Editing a minibinder against 2-C-methyl-D-erythritol 2,4-cyclodiphosphate synthase

The target was 2-C-methyl-D-erythritol 2,4-cyclodiphosphate synthase from Buchnera aphidicola subsp. Acyrthosiphon pisum.

Target sequence: MRIGYGFDLHAFGSTKPLIIGGVLIPCEKGLIAHSNGDLLIHSLIDALLGATAMGDIGSFFPSNNYIYKNIDSRILLKKIWNKIILLNYDICNIDITIIAEYPKMLPYIFFMRSNLSLDLNTEIDNISIKSTTSKKIGCIGRKEAIACHSIVMLIKNKKCI

Starting binder sequence: GKRKKTEDELYEIYIVIFTAENKERYLKAAKKAKSLKEYYKIQARFVKEMHKEFKEYFKEQLAKYKAQ

Here is the predicted structure of the unmutated complex.
């Protein structure tokens, strides 16, 4: 079994749609990002790369490459997952924490879990997503940024030869 | 006769119950999508509709709880 961890943080400061875990969340504020700003997906990509020792998201998808401008981050997730499938790994479980003062995430978590279960071809029950505030402390508590932590456990499938 | 729950505690309880009772309606609709574009249209519709439905549902549950 192999464990991976990823972290991402983005500041508010745009009028772009707020997209987290592939879900459009009603919000008057958008995140500053080169992609569609889906920090949940980005932290999960880093966790997957960490679990397989393949580097980080920036090495695979450089921000100076025009191809990735405004791209749906679930496309990037699928590209990384396809490489990991070839190494004969499967999802054991995923645990994700969103840290945001605003907006409330709880109404959207089920849809995020549904998106990831589809993208990773795994049961929705293997994917836990939680949210918490920073209790009005720091940049997240001042509604200036949101953060996400992702942990993944991969299990290696035995090949039938 | 037990300790009264806060509105935030009730919100967390009822959003879990409401989601569990309504998730199959979404999953069935999402399986019918023939493209990623159609899938996102279905998701956006359900996110908006379920949020509106939950707000009304929660108002009713909160009113019943306060009337006890």
């Amino acid at each position: 079994m192999r464990i991976g961890y990823g972290f991402d943080l983005h500041a508010f400061g745009s009028t772009k749609p707020l997209i987290i875990g592939g879900v459009l969340i009603p919000c008057e504020k958008g995140l500053i990002a080169h992609s569609n700003g889906d920090l949940l997906i980005h932290s999960l990509i880093d966790a997957l790369l960490g679990a397989t020792a393949m580097g980080d998201i920036g090495s695979f998808f450089p921000s100076n490459n025009y191809i990735y401008k405004n791209i749906d981050s679930r496309i990037l997730l699928k590209k990384i997952w396809n490489k990991i499938i070839l190494l004969n790994y499967d999802i054991c479980n995923i645990d994700i924490t969103i840290i945001a003062e605003y907006p409330k995430m709880l109404p959207y978590i089920f849809f995020m879990r549904s998106n990831l279960s589809l993208d990773l071809n795994t049961e929705i029950d293997n994917i836990s997503i939680k949210s918490t505030t920073s209790k009005k402390i720091g940049c997240i508590g001042r509604k200036e940024a949101i953060a996400c932590h992702s942990i993944v456990m991969l299990i290696k499938n035995k090949k039938c030869i | 006769g037990k300790r009264k729950k806060t509105e935030d505690e009730l919100y967390e309880i009822y959003i879990v119950i409401f989601t569990a009772e309504n998730k199959e309606r979404y999953l069935k609709a999402a399986k019918k999508a023939k493209s990623l574009k159609e899938y996102y249209k279905i998701q956006a519709r359900f996110v908006k509709e379920m949020h509106k439905e939950f707000k009304e549902y929660f108002k009713e549950q909160l009113a019943k709880y306060k009337a006890q």

Binding was never measured here, and every structure and outcome below is a model's prediction.

Step 1. Editing the starting binder with Y11F, Y40K and K52E was predicted to be harmless but no help, so the start remained the parent. On helix 1, F11 kept tyrosine's contact with target K104 and added P107. On helix 2, K40 replaced hydrogen bonds to target D72 and R74 with a salt bridge to D72, possibly an even trade. Position 52 had no lasting target contact in either form.

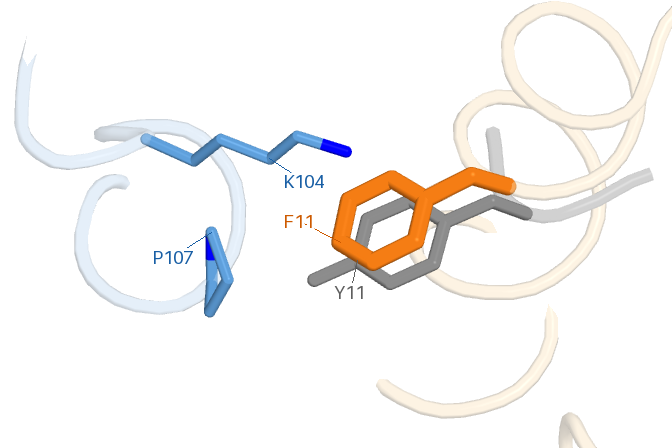
Y11F is shown near target K104 and P107, with the old side chain gray, the new one orange and target residues blue. Each close-up shows one of several predicted models, with close polar atoms joined by dashes; the text counts only contacts that most of the models share.

Step 2. Y11W, V16Q and K52E made the design more likely to bind, by the model, and it became the parent. Position 11 moved from target K104 to P107, whose ring is a natural partner for tryptophan's broad face. Positions 16 and 52 held no steady contacts, while binder D8 and K23 gained salt bridges to target K104 and D125, respectively. The tryptophan was a plausible contributor, but it was not tested alone.

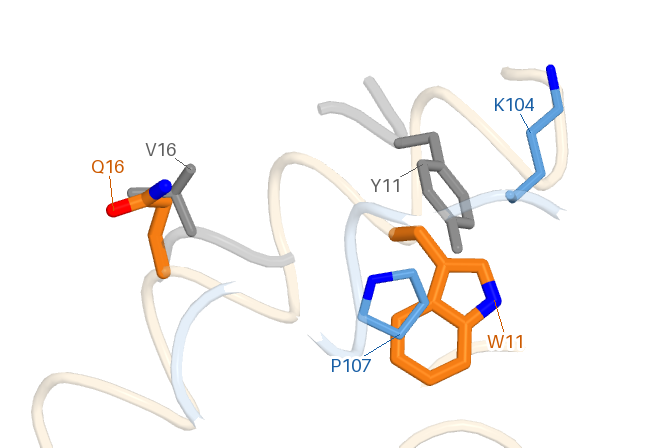
Y11W and V16Q are shown with target K104 and P107.

Step 3. Y40Q with M50L was expected to hurt badly, and the parent was kept. Q40 lost the tyrosine's hydrogen bonds to target D72 and R74. L50 still met target P107 but no longer F111, perhaps because branched leucine lacks methionine's reach. Either loss could have mattered.

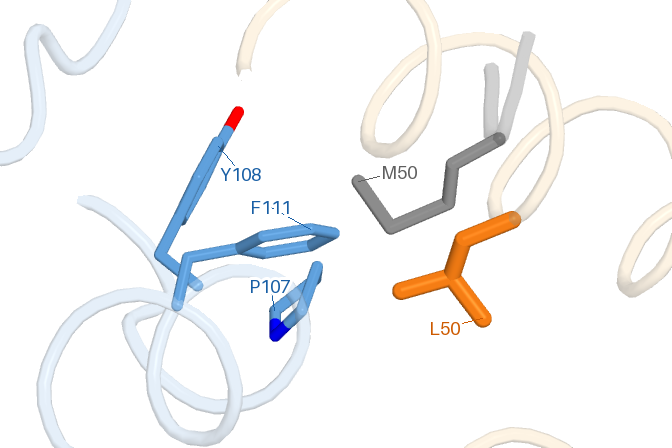
M50L is shown with target P107, Y108 and F111.

Step 4. W11M, Q43R and M50V were predicted to be very harmful and were dropped. In the parent, W11 and M50 lay against target P107, M50 also met F111, and Q43 touched target V23 and hydrogen-bonded to N115. The model could not place the variant reliably, so its contacts offered no explanation. Shrinking hydrophobic side chains while adding a long, charged one may have spoiled the fit.

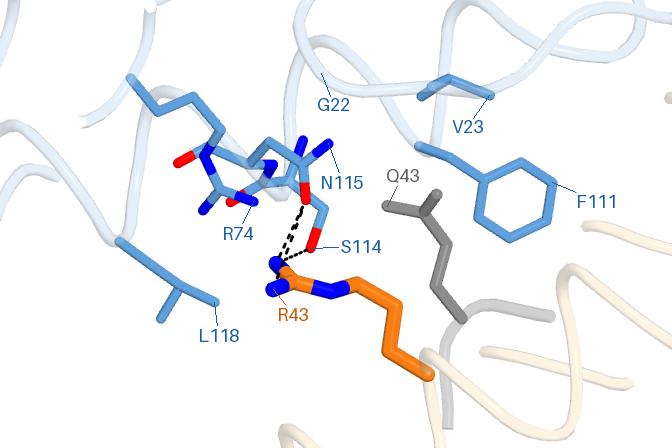
Q43R is shown with target residues including V23, R74, F111 and N115.

Step 5. D8E, Y39N and Y40E were expected to neither help nor hurt, leaving the parent in place. E8 preserved the salt bridge to target K104. N39 exchanged tyrosine's contacts with target R74, N115 and L118 for a hydrogen bond to R74, while E40 lost its hydrogen bonds and put a negative charge near target D72. New contacts from binder W11 and Q16 to target L106 may have offset these apparent costs.

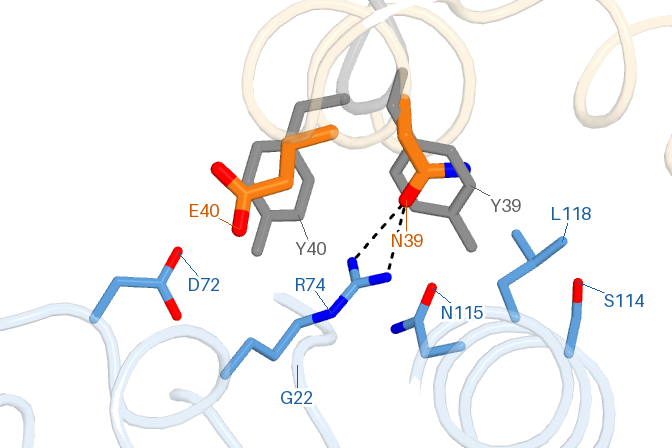
Y39N and Y40E are shown with target residues including D72, R74, N115 and L118.

Step 6. With Y39A, V47I and K48E, the design was far less likely to bind, by the model, and was discarded. A39 gave up all of tyrosine's contacts, including the hydrogen bond to target N115. I47 kept target F111 and added Y108, and position 48 stayed off the interface. The binder also shifted on the target, suggesting that the side chain at 39 had helped hold it in position.

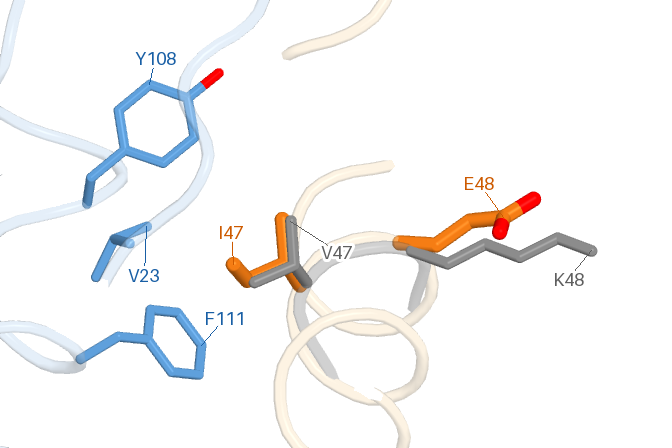
V47I and K48E are shown with target V23, Y108 and F111.

Step 7. W11V, E12M and F46V were expected to hurt severely, so the parent stood. The original residues had rested against target P107, L106 and F111, respectively. No dependable arrangement emerged for the variant. Replacing large aromatic rings with valines may have removed too much hydrophobic surface, though E12M could also have contributed.

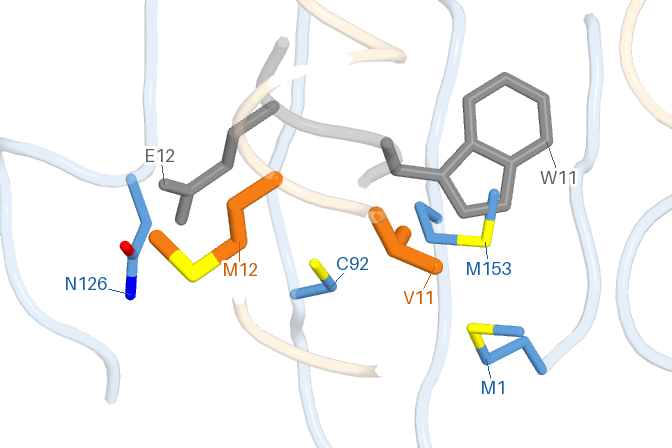
W11V and E12M are shown with target M1, C92, N126 and M153, with the parent superimposed on the variant.

Step 8. T19V and R25K were predicted to be harmless, with no gain to carry forward. Valine resembles threonine in shape, with a methyl in place of the hydroxyl, and it sat against target F110 as threonine had. Neither arginine nor lysine at 25 engaged the target steadily.

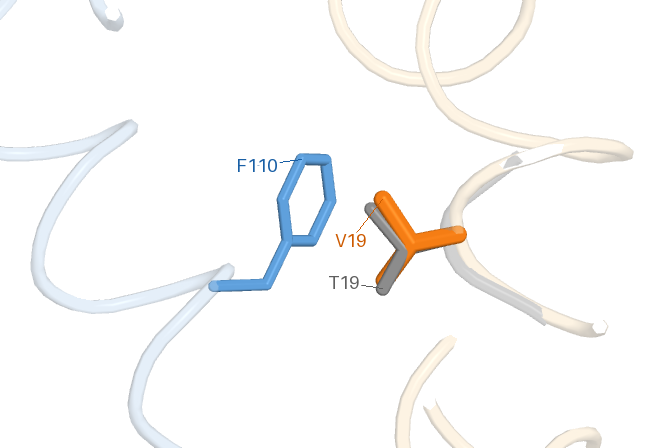
T19V is shown beside target F110.

Step 9. The combination of F18M, Q43H and H51N was predicted to be very harmful and was rejected. In the parent, F18 touched target F111, while Q43 and H51 hydrogen-bonded to target N115 and Y108, respectively. Histidine may be unable to reproduce glutamine's bonding geometry at 43, but the variant's placement was too uncertain to show which edit mattered.

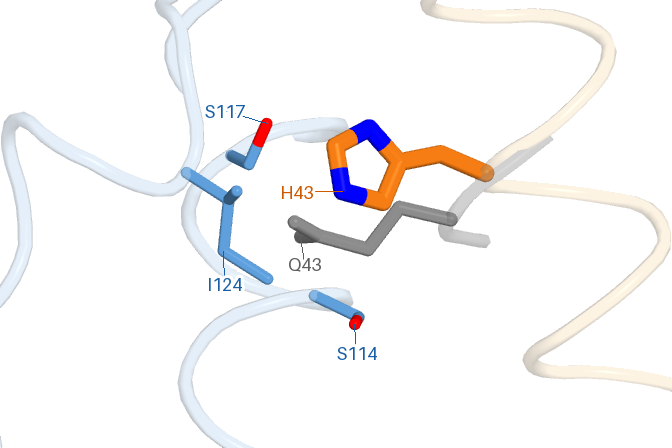
Q43H is shown with target S114, S117 and I124, with the parent overlaid on the variant.

Step 10. W11S, K23N and Q43H left the design much less likely to bind, by the model, and the parent was retained. The edits removed the ring that met target P107, the lysine that met F110 and D125, and the glutamine bonded to N115. Again the binder could not be placed with confidence. Every step that replaced Q43 ended this way, which suggested that it mattered, although other edits always came along.

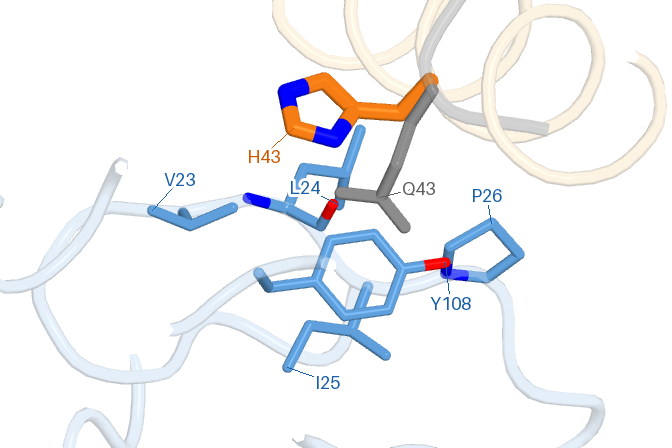
Q43H is shown with target V23, L24, I25, P26 and Y108, with the parent aligned to the variant.

Step 11. I15D, Y39S and F46M were expected to hurt greatly and were not kept. D15 lost isoleucine's contacts with target L106 and P107, a nonpolar patch poorly suited to a carboxylate. S39 only grazed target R74 and N115, whereas M46 still reached target F111. The binder shifted, as it had with A39, though the changes at 15 and 46 could also have played a part.

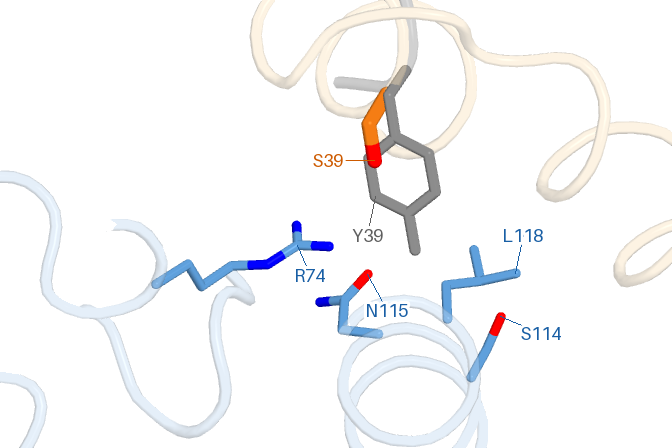
Y39S is shown with target R74, S114, N115 and L118.

Step 12. T19V, Y40F and V47I were predicted to be slightly helpful, and this design became the parent. Without the hydroxyl, F40 traded hydrogen bonds to target D72 and R74 for nonpolar contacts with I19 and L24. The larger I47 reached target Y108 as well as F111, and V19 stayed against target F110. The added hydrophobic contact may have narrowly outweighed the losses, which included binder K23's salt bridge, but no edit could be credited alone.

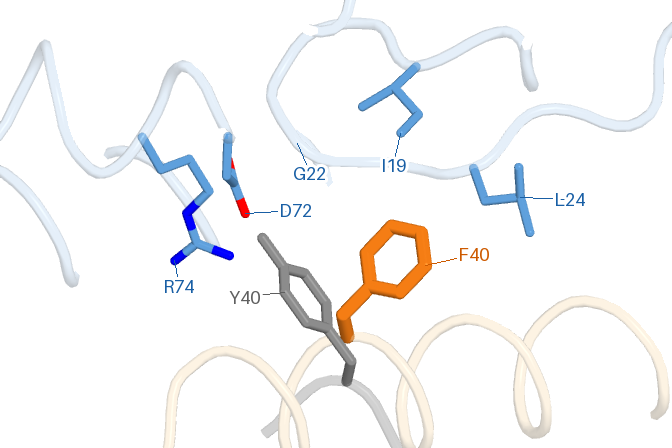
Y40F is shown with target I19, G22, L24, D72 and R74.

Step 13. R45K and H51M were expected to help, and both passed into the new parent. Position 45 made no stable target contact before or after. H51 had only brushed target Y108 in the preceding parent, whereas M51 settled against target P107. A flexible, nonpolar side chain suits that ring, making H51M the likelier cause, although the edits were not separated.

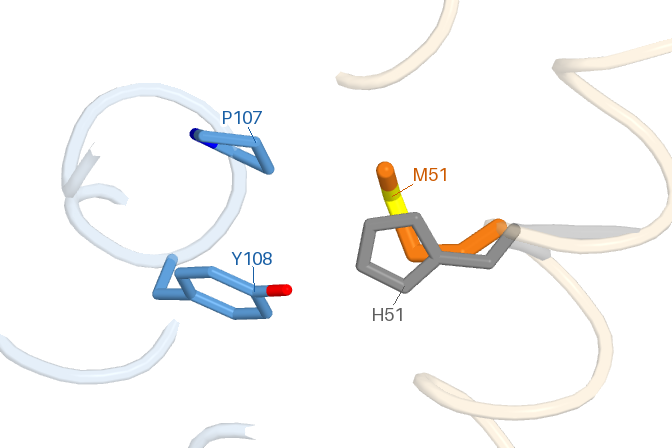
H51M is shown with target P107 and Y108.

Step 14. Q16W, L36H and F40L probably made the design less likely to bind, by the model, so the parent stayed. W16 lost glutamine's contact with target L106. L36 had leaned on target R74 and I75, but H36 merely skimmed that area. L40 no longer reached target I19 and L24. Looser packing along this part of helix 2 would fit the apparent decline.

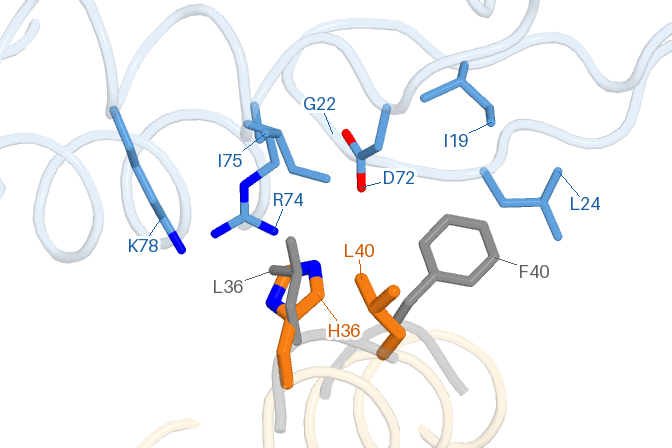
L36H and F40L are shown with target residues including I19, L24, R74 and I75.

Step 15. E12W, K23E and M50Y were predicted to be harmful and were set aside. W12 kept target L106 and added K104, E23 still met target F110, and Y50 still met target F111. These contacts did not explain the decline. Reversed charge at 23 or extra bulk at 12 or 50 remained possible causes.

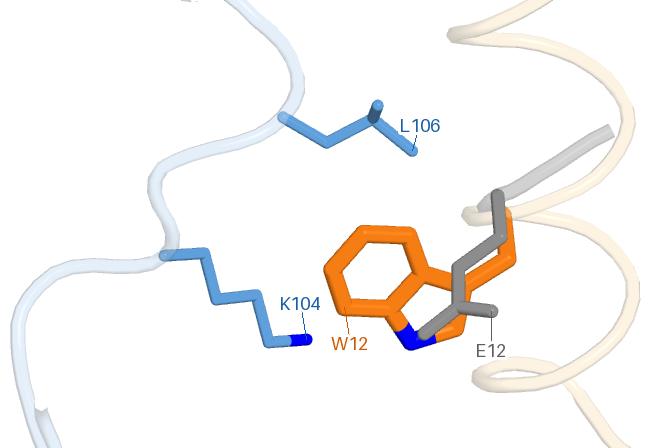
E12W is shown with target K104 and L106.

Step 16. K4R and R25K were expected to make little difference, and the parent was unchanged. Both swaps preserved a positive charge at positions without steady target contact, one in a loop and one on helix 1. The salt bridge from binder D8 to target K104 reappeared without a predicted benefit.

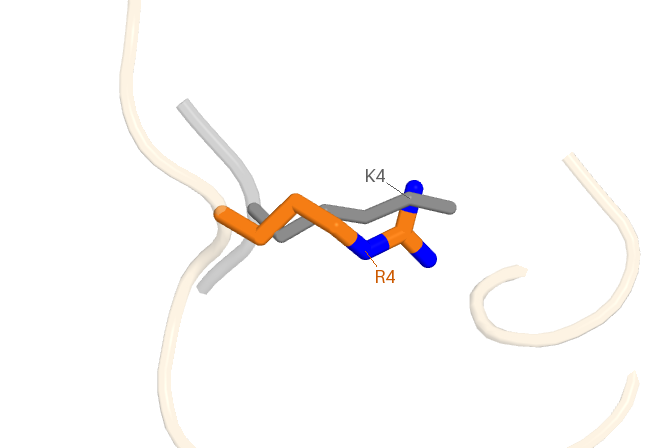
K4R is shown with no target residue near enough to draw.

The best design overall came from step 13 and was far more likely to bind than the start, by the model. It carried Y11W, V16Q, T19V, Y40F, R45K, V47I, H51M and K52E, and its interface was predicted with confidence.

Final binder sequence: GKRKKTEDELWEIYIQIFVAENKERYLKAAKKAKSLKEYFKIQAKFIKEMMEEFKEYFKEQLAKYKAQ

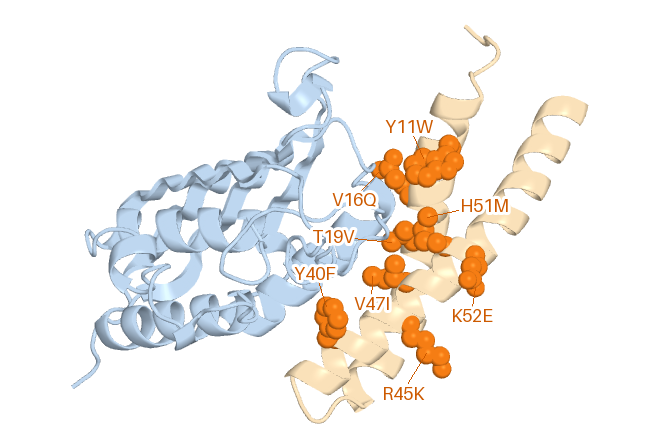
The final complex is shown with the target pale blue, the binder pale orange and the side chains that differ from the start as orange spheres.

For this target, the predictions favored broad hydrophobic coverage of the helical surface formed by L106, P107, Y108, F110 and F111. On binder helix 1, that meant a large aromatic at 11 and an aliphatic side chain at 15 around target P107, with valine or threonine at 19 and tyrosine at 26 against target F110. On helix 2, F46, I47 and M50 covered target F111, and methionine at 51 reached target P107. Nearby, the favored design used phenylalanine at 40 against target I19 and L24, and leucine at 36 against target R74 and I75.

The predictions also favored keeping binder Q43 hydrogen-bonded to target N115. Y39 bonded to the same residue, although a variant with N39 bonded to target R74 was tolerated. Salt bridges came and went without tracking the outcome, and conservative swaps away from the interface showed no evident benefit. The changes to avoid, all judged from combined edits, were replacing Q43 or M50, removing the ring at 11 or 46, putting a charge at 15, and cutting position 39 down to alanine or serine.